Side-chain chemistry at the interface of a minibinder with archaeal ArsC

The site on the archaeal protein ArsC posed a mixed chemical problem. Built largely from loops, it placed exposed hydrophobic side chains among charged and polar groups, and burying a polar group without giving it a partner costs energy. The binder was a helical miniprotein of 84 residues.

Target sequence: MKILFICKHNKFRSKVSESIFNQLNKNKKILAESAGLIGSDHPTPESVVNVLMEKGYDLKDRIARRVDSSKINNYDLLVIVADNVDPAFFKNSFNGEIIWWKITDCIDTDIPGIRKRVDEIEEKVKVLARGFN

Starting binder sequence: QKEEEKKKIEEAKKEFREELEEIVEEEEEEDEDYDEEEYQEMAEFFMEMYTAALENNPDKAEEVAEEYIKAFRKYMKHFRKDPL

Structure prediction before any mutation:
Amino acid sequence: MKILFICKHNKFRSKVSESIFNQLNKNKKILAESAGLIGSDHPTPESVVNVLMEKGYDLKDRIARRVDSSKINNYDLLVIVADNVDPAFFKNSFNGEIIWWKITDCIDTDIPGIRKRVDEIEEKVKVLARGFN
Amino acid sequence: QKEEEKKKIEEAKKEFREELEEIVEEEEEEDEDYDEEEYQEMAEFFMEMYTAALENNPDKAEEVAEEYIKAFRKYMKHFRKDPL
């Protein structure tokens, strides 16, 4: 089974989701990756990495990656981790299941905002990962 | 027949791209929060999704185009720049 976590730029919400999932998941048959709808030349900010590290999660791959539309159906599950990325954007193009976590963005200097969103994502990822064990 | 179907698919893609470009131009004139780079990147994302949908079901080209144009217009109407 392959999961793709999606946000807009792949610098925060989807990267956090991928990092936490892969560190909590015990089922070796499950693979999780992340991507953004559009690209970015900027990596995950240090502030996001530091907040994850406070919770014991290591984010080593900070490179922002764009969804590869030619390979979208290699995934079984899309998890949208953005409030303004509608599942309708994938209608008729993706054949698998879509889950929508409506998590808003924030700027990289908003540390309390980053912590709040990481906490929300962690809770949802824990429930998701538990379902595969 | 395969050549004719391929030409119809390419024509549908061209028309869809033109319609996306018209929508971006409309928003450029009206939107104070206009971000040309992000609008063009989102239009390209929708172009890629439309292309993928046509590969799966070329007979539904017009229906799929209408649905994606509606989704794109809704996104542009409620545009919010996401920093991360």
């Amino acid at each position: 089974m392959k999961i793709l976590f999606i946000c807009k730029h792949n610098k925060f919400r989807s990267k956090v989701s991928e990092s936490i999932f892969n560190q909590l998941n015990k089922n070796k048959k499950i693979l999780a990756e992340s991507a953004g709808l559009i690209g970015s030349d900027h990596p995950t900010p240090e502030s996001v990495v530091n907040v994850l590290m406070e919770k014991g999660y290591d984010l080593k791959d900070r490179i922002a990656r764009r969804v590869d539309s030619s390979k979208i159906n290699n995934y079984d599950l899309l998890v949208i981790v953005a409030d303004n990325v509608d599942p309708a954007f994938f209608k008729n193009s993706f054949n698998g299941e879509i889950i929508w976590w409506k998590i808003t963005d924030c700027i990289d200097t908003d540390i309390p905002g980053i912590r709040k969103r990481v906490d929300e994502i962690e809770e949802k990822v824990k429930v998701l990962a538990r379902g595969f064990n | 027949q395969k050549e004719e179907e391929k030409k119809k698919i390419e024509e549908a893609k061209k028309e869809f791209r033109e319609e996306l470009e018209e929508i971006v131009e409309e928003e450029e004139e009206e939107d104070e929060d206009y971000d040309e780079e992000e609008y063009q990147e989102m239009a390209e994302f929708f172009m890629e999704m439309y292309t993928a949908a046509l590969e799966n079901n070329p007979d539904k080209a017009e229906e799929v185009a209408e649905e994606y144009i509606k989704a794109f217009r809704k996104y542009m109407k409620h545009f919010r720049k996401d920093p991360l």

All structures and binding outcomes described here came from computational prediction, not measurement. Each mutant was built on the best design so far, called the working design, and compared with it. Binder positions 38 to 56 lay in its second helix, 64 to 80 in its third, and 82 to 84 in its tail.

1. The first mutant combined F46Y and P83M. Binder Phe46 had rested against target Phe89, and Pro83 against target Asp105, Cys106 and Ile107. Predicted binding was severely impaired. Tyr46 still reached Phe89, but Met83 lost Ile107 and a backbone hydrogen bond to target Lys11. A more flexible tail or a poorly accommodated hydroxyl could have been responsible.

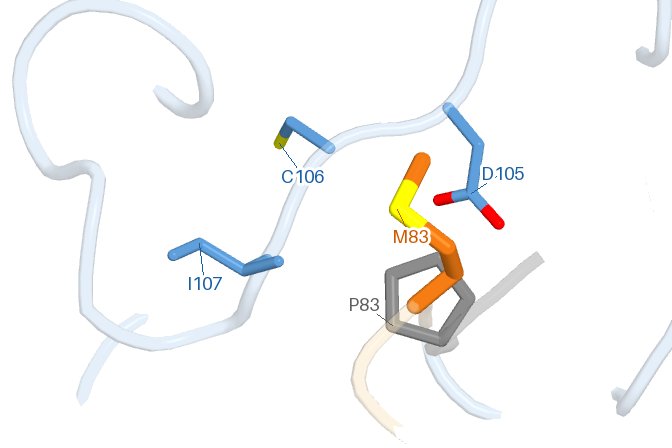
Binder substitution P83M is shown with target Asp105, Cys106 and Ile107, with the old side chain gray, the new one orange and target residues blue, as in all close-ups. Each close-up shows one of several predicted models, with close polar atoms joined by dashes; the text goes by what most predictions agree on, which may be fewer bonds.

2. E38I was paired with F45Q. Binder Glu38 had formed a salt bridge with target Lys8, while Phe45 had covered target Leu37, Phe89 and Phe90. What the pair produced was weaker predicted binding. Ile38 could not form the bridge, and Gln45 left both phenylalanines, hydrogen-bonding to target Ser69 and nearby backbone. Those bonds probably repaid too little of the lost burial and charge pairing.

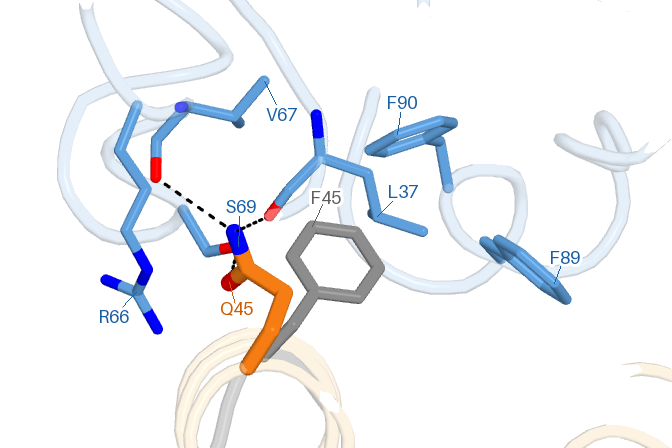
F45Q is shown with target Leu37, Arg66, Val67, Ser69, Phe89 and Phe90.

3. E41G, Y68W and L84K came together. Binder Glu41 had touched target Ile38, Tyr68 had hydrogen-bonded to target Lys91 and Ser93, and Leu84 had nestled among target Lys11, Phe12, Pro45 and Asp108. In the model, this mutant engaged the target far less strongly than the working design. Lys84 left the pocket, Trp68 made no hydrogen bonds to the target, and Gly41 offered almost no contact. Charge plausibly suited the pocket poorly, although glycine also destabilizes helices.

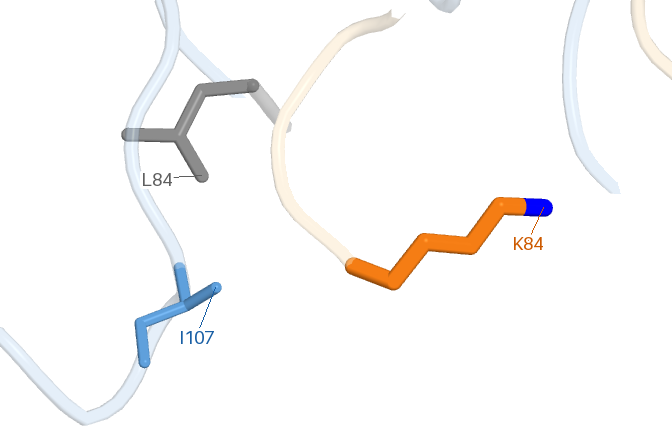
L84K is shown near target Ile107, with the old binder laid onto the new pose.

4. This mutant carried M42L, Y68D and R80K. Binder Met42 had lain against target Leu37 and Ile38, Tyr68 against target Lys91, and Arg80 had paired with target Asp83. The modelled complex suggested that the substitutions loosened binding. Leu42 and Lys80 only grazed the target, and Asp68 found no lasting partner. Losing the aromatic ring and the salt bridge may both have mattered.

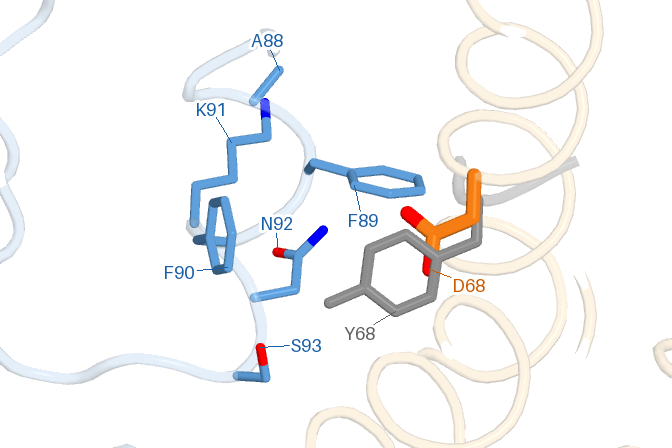
Y68D is shown with target Ala88, Phe89, Phe90, Lys91, Asn92 and Ser93.

5. F45L, E48D and L84I altered the binder's contacts with target Phe89 and Phe90, its salt bridge to target Arg66, and its pocket residue beside target Phe12, respectively. Binding was predicted to be greatly impaired. Asp48 kept the bridge and Ile84 stayed in the pocket, but Leu45 reached only target Leu37. Lost aromatic packing was the most visible candidate cause.

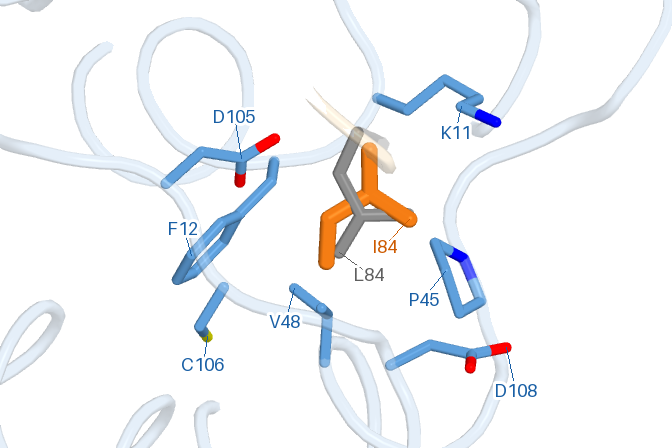
L84I is shown with target Lys11, Phe12, Pro45, Val48, Asp105, Cys106 and Asp108.

6. F45L and L84I were next tried alone, again replacing the binder's partners for target Phe89 and Phe12. They produced much weaker predicted binding. The complex could not be placed reliably, so its contacts explained nothing. Evidently the pair was damaging even without E48D.

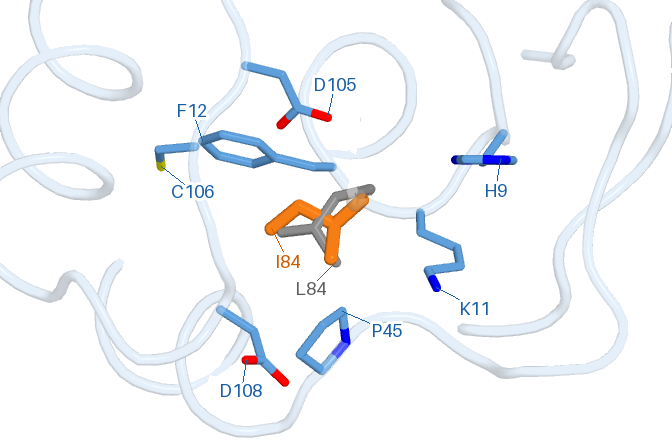
L84I is shown with target His9, Lys11, Phe12, Pro45, Asp105, Cys106 and Asp108.

7. E38D, M42L and L84I replaced the binder residues facing target Lys8, Leu37 and Phe12, respectively. This mutant was computed to engage the target far less strongly than the working design. Leu42 and Ile84 retained their predecessors' partners, but Asp38 lost the Lys8 salt bridge, and binder Tyr68 lost its hydrogen bonds. Aspartate may have been too short, though that hardly explained so large a drop.

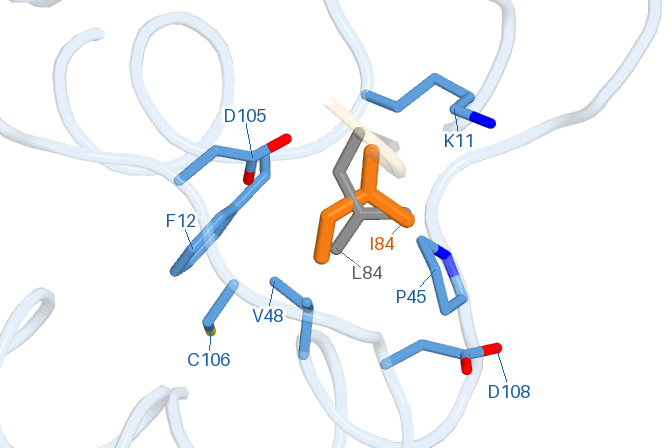
L84I is shown with target Lys11, Phe12, Pro45, Val48, Asp105, Cys106 and Asp108.

8. F45I, E48D and L84N changed the binder residues that had met target Phe89, Arg66 and Phe12, respectively. The model suggested looser binding. Asp48 held its salt bridge, but Ile45 shifted to target Ile38 and Arg66. Asn84 hydrogen-bonded to target Lys11 and Cys106 while giving up Pro45 and Asp108. Reduced hydrophobic burial at positions 45 and 84 was a reasonable explanation.

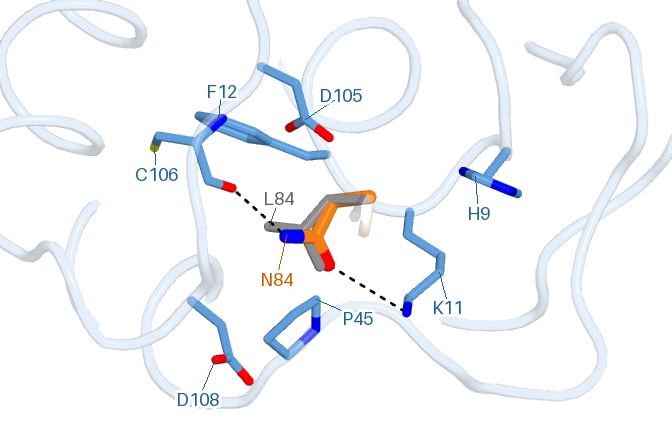
L84N is shown with target His9, Lys11, Phe12, Pro45, Asp105, Cys106 and Asp108.

9. F45L and E48D were combined with P83E. Binder Phe45 had touched the target's phenylalanine pair, Glu48 its Arg66, and Pro83 its stretch from Asp105 to Ile107. Predicted binding was badly impaired. Leu45 again reached only target Leu37, and Asp48 lost the salt bridge. Glu83 made backbone hydrogen bonds to target His9, Lys11 and Asp105, which apparently could not offset the losses along the helix.

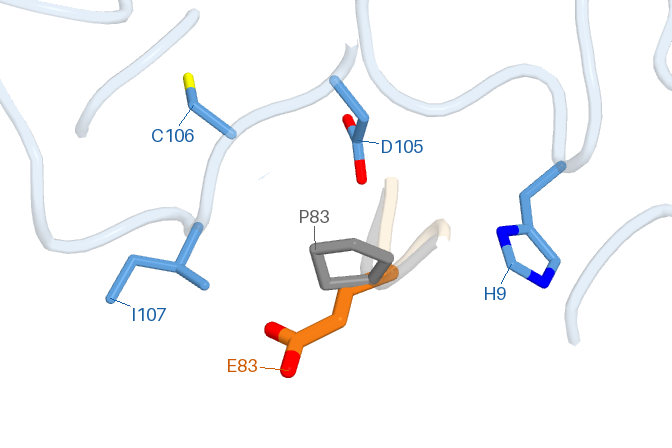
P83E is shown with target His9, Asp105, Cys106 and Ile107.

10. E48H and P83W replaced the binder's glutamate opposite target Arg66 and its proline beside target Cys106. The result was weaker computed binding. Trp83 kept contact with target Cys106 and Ile107, whereas His48 merely brushed target Ser69. The missing salt bridge probably contributed, though the bulky tryptophan could not be excluded.

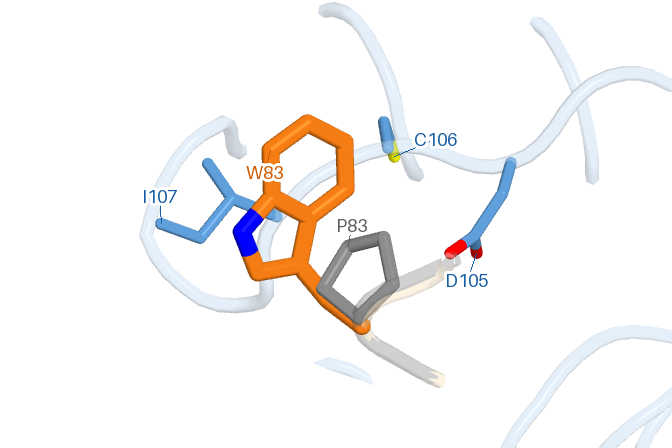
P83W is shown with target Asp105, Cys106 and Ile107.

11. This mutant carried A52I, A71L and P83E. Binder Ala52 had scarcely reached target Ser69 and Ser93, Ala71 had touched target Phe89, and Pro83 had lain along target Asp105 to Ile107. It was predicted to engage the target more strongly than the working design, and took its place. Ile52 settled against both serines, Leu71 added target Ala88, and Glu83 formed salt bridges with target Lys8 and Arg13, despite nearby target Asp83 and Asp105. Filled gaps and charge pairing were both plausible benefits, and no substitution could be credited alone.

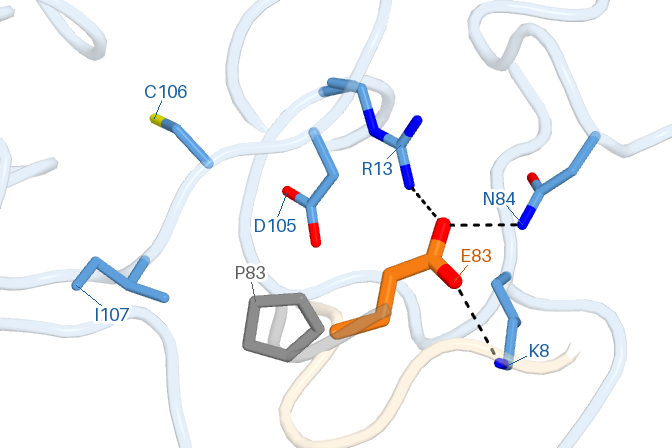
P83E is shown with target Lys8, Arg13, Asn84, Asp105, Cys106 and Ile107.

12. M42A, Y68W and E83F came next. Binder Met42 had contacted target Leu37 and Ile38, Tyr68 had hydrogen-bonded to target Phe89 and Ser93, and Glu83 had bridged target Lys8 and Arg13. The modelled complex suggested loosened binding. Ala42 and Phe83 made only glancing contact, and Trp68 leaned on target Lys91 without hydrogen bonding. The larger rings seemingly could not replace the polar interactions.

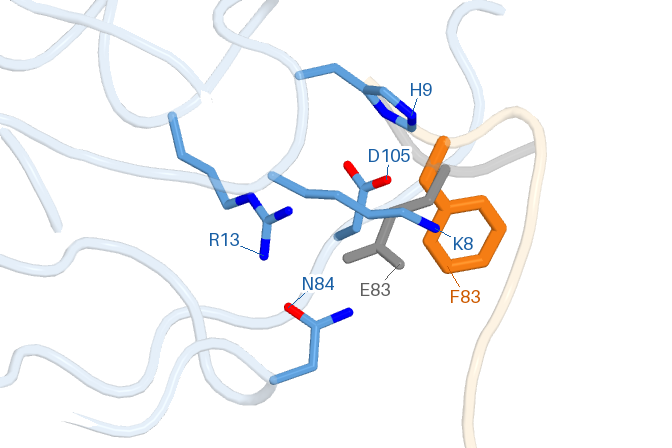
E83F is shown with target Lys8, His9, Arg13, Asn84 and Asp105.

13. E38K and L84I replaced the binder's acid beside target Lys8 and its leucine in the target's Phe12 pocket. Predicted binding was impaired. Ile84 kept the pocket but lost a backbone hydrogen bond to target Arg13, and Lys38 had no stable partner. Repulsion between the two lysines was a likely contributor.

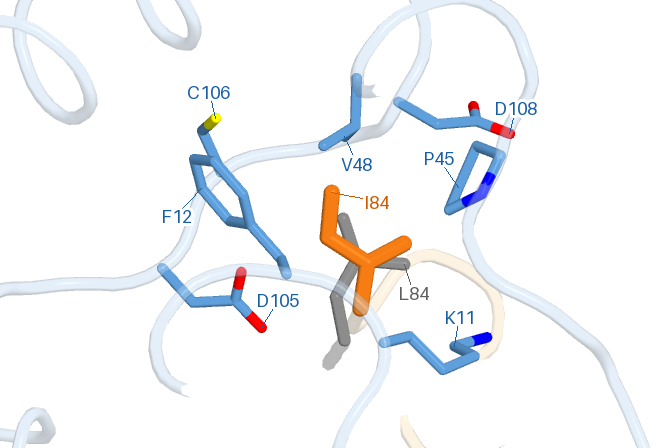
L84I is shown with target Lys11, Phe12, Pro45, Val48, Asp105, Cys106 and Asp108.

14. I52L was paired with V64I. Binder Ile52 had spanned target Ser69 and Ser93, and Val64 had touched target Asn92. These conservative substitutions produced far weaker predicted binding. Ile64 kept Asn92, but Leu52 lost Ser69, and the distant binder Glu83 lost its bridge to target Arg13. Side-chain shape may have mattered, although the contacts did not fully explain the size of the loss.

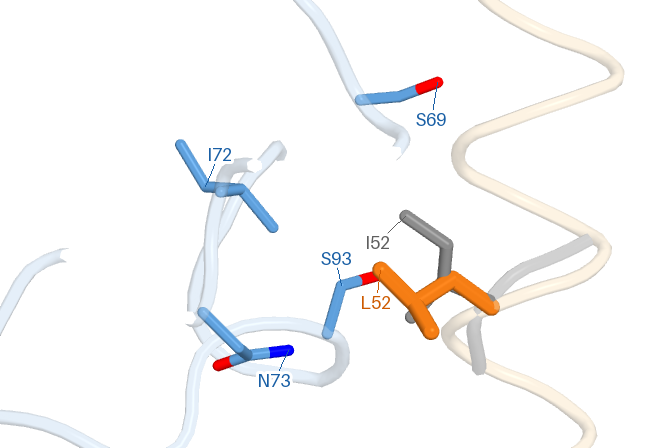
I52L is shown with target Ser69, Ile72, Asn73 and Ser93.

15. M42L and L84I were tried together. Binder Met42 had rested on target Leu37 and Ile38, and Leu84 had occupied the target's Phe12 pocket. In the prediction, this mutant engaged the target more strongly than the working design, and replaced it. Ile84 added target Cys106, and although Leu42 made little contact, binder Phe79 now reached Leu37. Repacking may have outweighed the loss of binder Glu83's bridge to target Lys8. The same pair had fared badly in mutant 7, with E38D and on the starting sequence, so context evidently mattered.

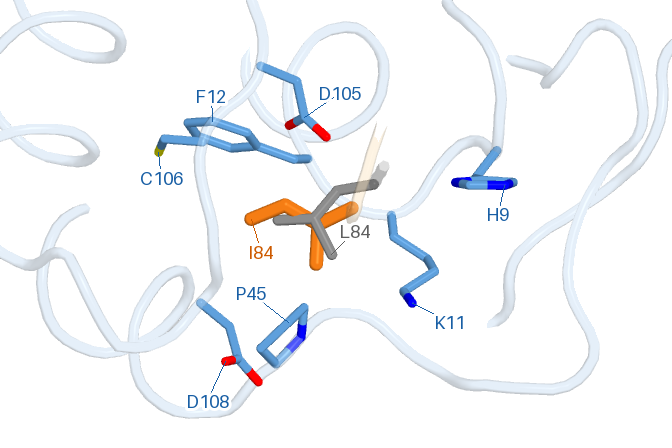
L84I is shown with target His9, Lys11, Phe12, Pro45, Asp105, Cys106 and Asp108.

16. F46M and M49L replaced binder Phe46, which had touched target Phe89, and Met49, which had touched target Ser69 and Phe90. The model suggested sharply loosened binding. Met46 kept Phe89, while Leu49 exchanged Ser69 for Phe89, and binder Phe45 lost its own contact with that ring. The substitutions may have disturbed a closely fitted hydrophobic cluster.

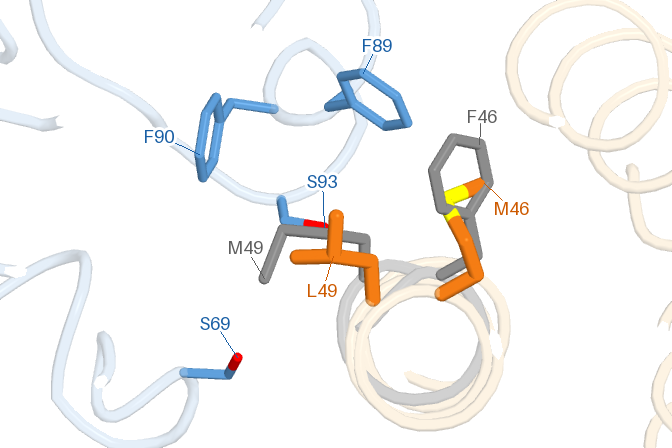
M49L and F46M are shown with target Ser69, Phe89, Phe90 and Ser93.

17. E38H accompanied N56K. Binder Glu38 had paired with target Lys8, and Asn56 had hydrogen-bonded to the backbone of target Asn92. Predicted binding was essentially preserved, and the working design was retained. His38 hydrogen-bonded to target His9, and Lys56 to target Asn95. New polar contacts perhaps compensated for the old ones.

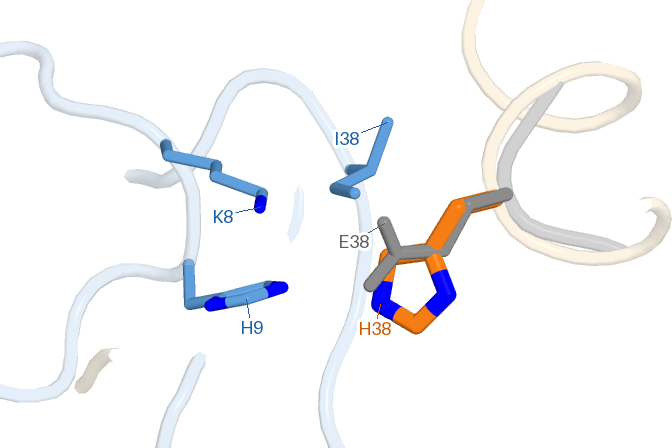
E38H is shown with target Lys8, His9 and Ile38.

The best design overall was mutant 15, which carried M42L, A52I, A71L, P83E and L84I. It had a confidently modelled interface and was predicted to bind better than the starting design.

Final binder sequence: QKEEEKKKIEEAKKEFREELEEIVEEEEEEDEDYDEEEYQELAEFFMEMYTIALENNPDKAEEVAEEYIKLFRKYMKHFRKDEI

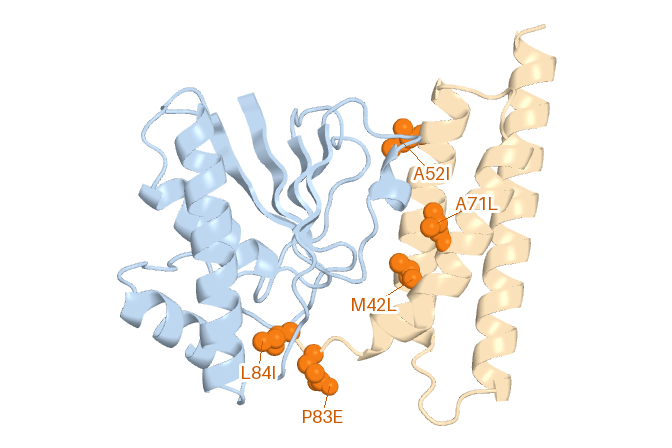
The whole final complex is shown with the target pale blue, the binder pale orange and the side chains that differ from the start as orange spheres.

The predictions favored a hydrophobic cluster around target Phe89 and Phe90, supplied by binder Phe45, Phe46, Met49 and Leu71. Every mutant that replaced Phe45, Phe46 or Met49 fared worse, though always alongside other substitutions. At the cluster's edge, the preferred designs had isoleucine at binder position 52, against target Ser69 and Ser93, and a hydrogen-bonding tyrosine at 68. In the tail, position 84 favored a branched hydrophobic side chain for the target's Phe12 and Pro45 pocket, with isoleucine's value depending on context.

Acidic binder residues suited the target's basic groups: Glu48 faced Arg66, Asp82 faced Arg13, and Glu38 faced Lys8, although histidine at 38 was tolerated together with N56K. Binder Glu83 was retained, but its salt bridges did not persist in the final model. The predictions argued against combinations that put lysine at binder position 38 or 84, smaller side chains at 45, tryptophan or aspartate at 68, or large aromatic rings at 83.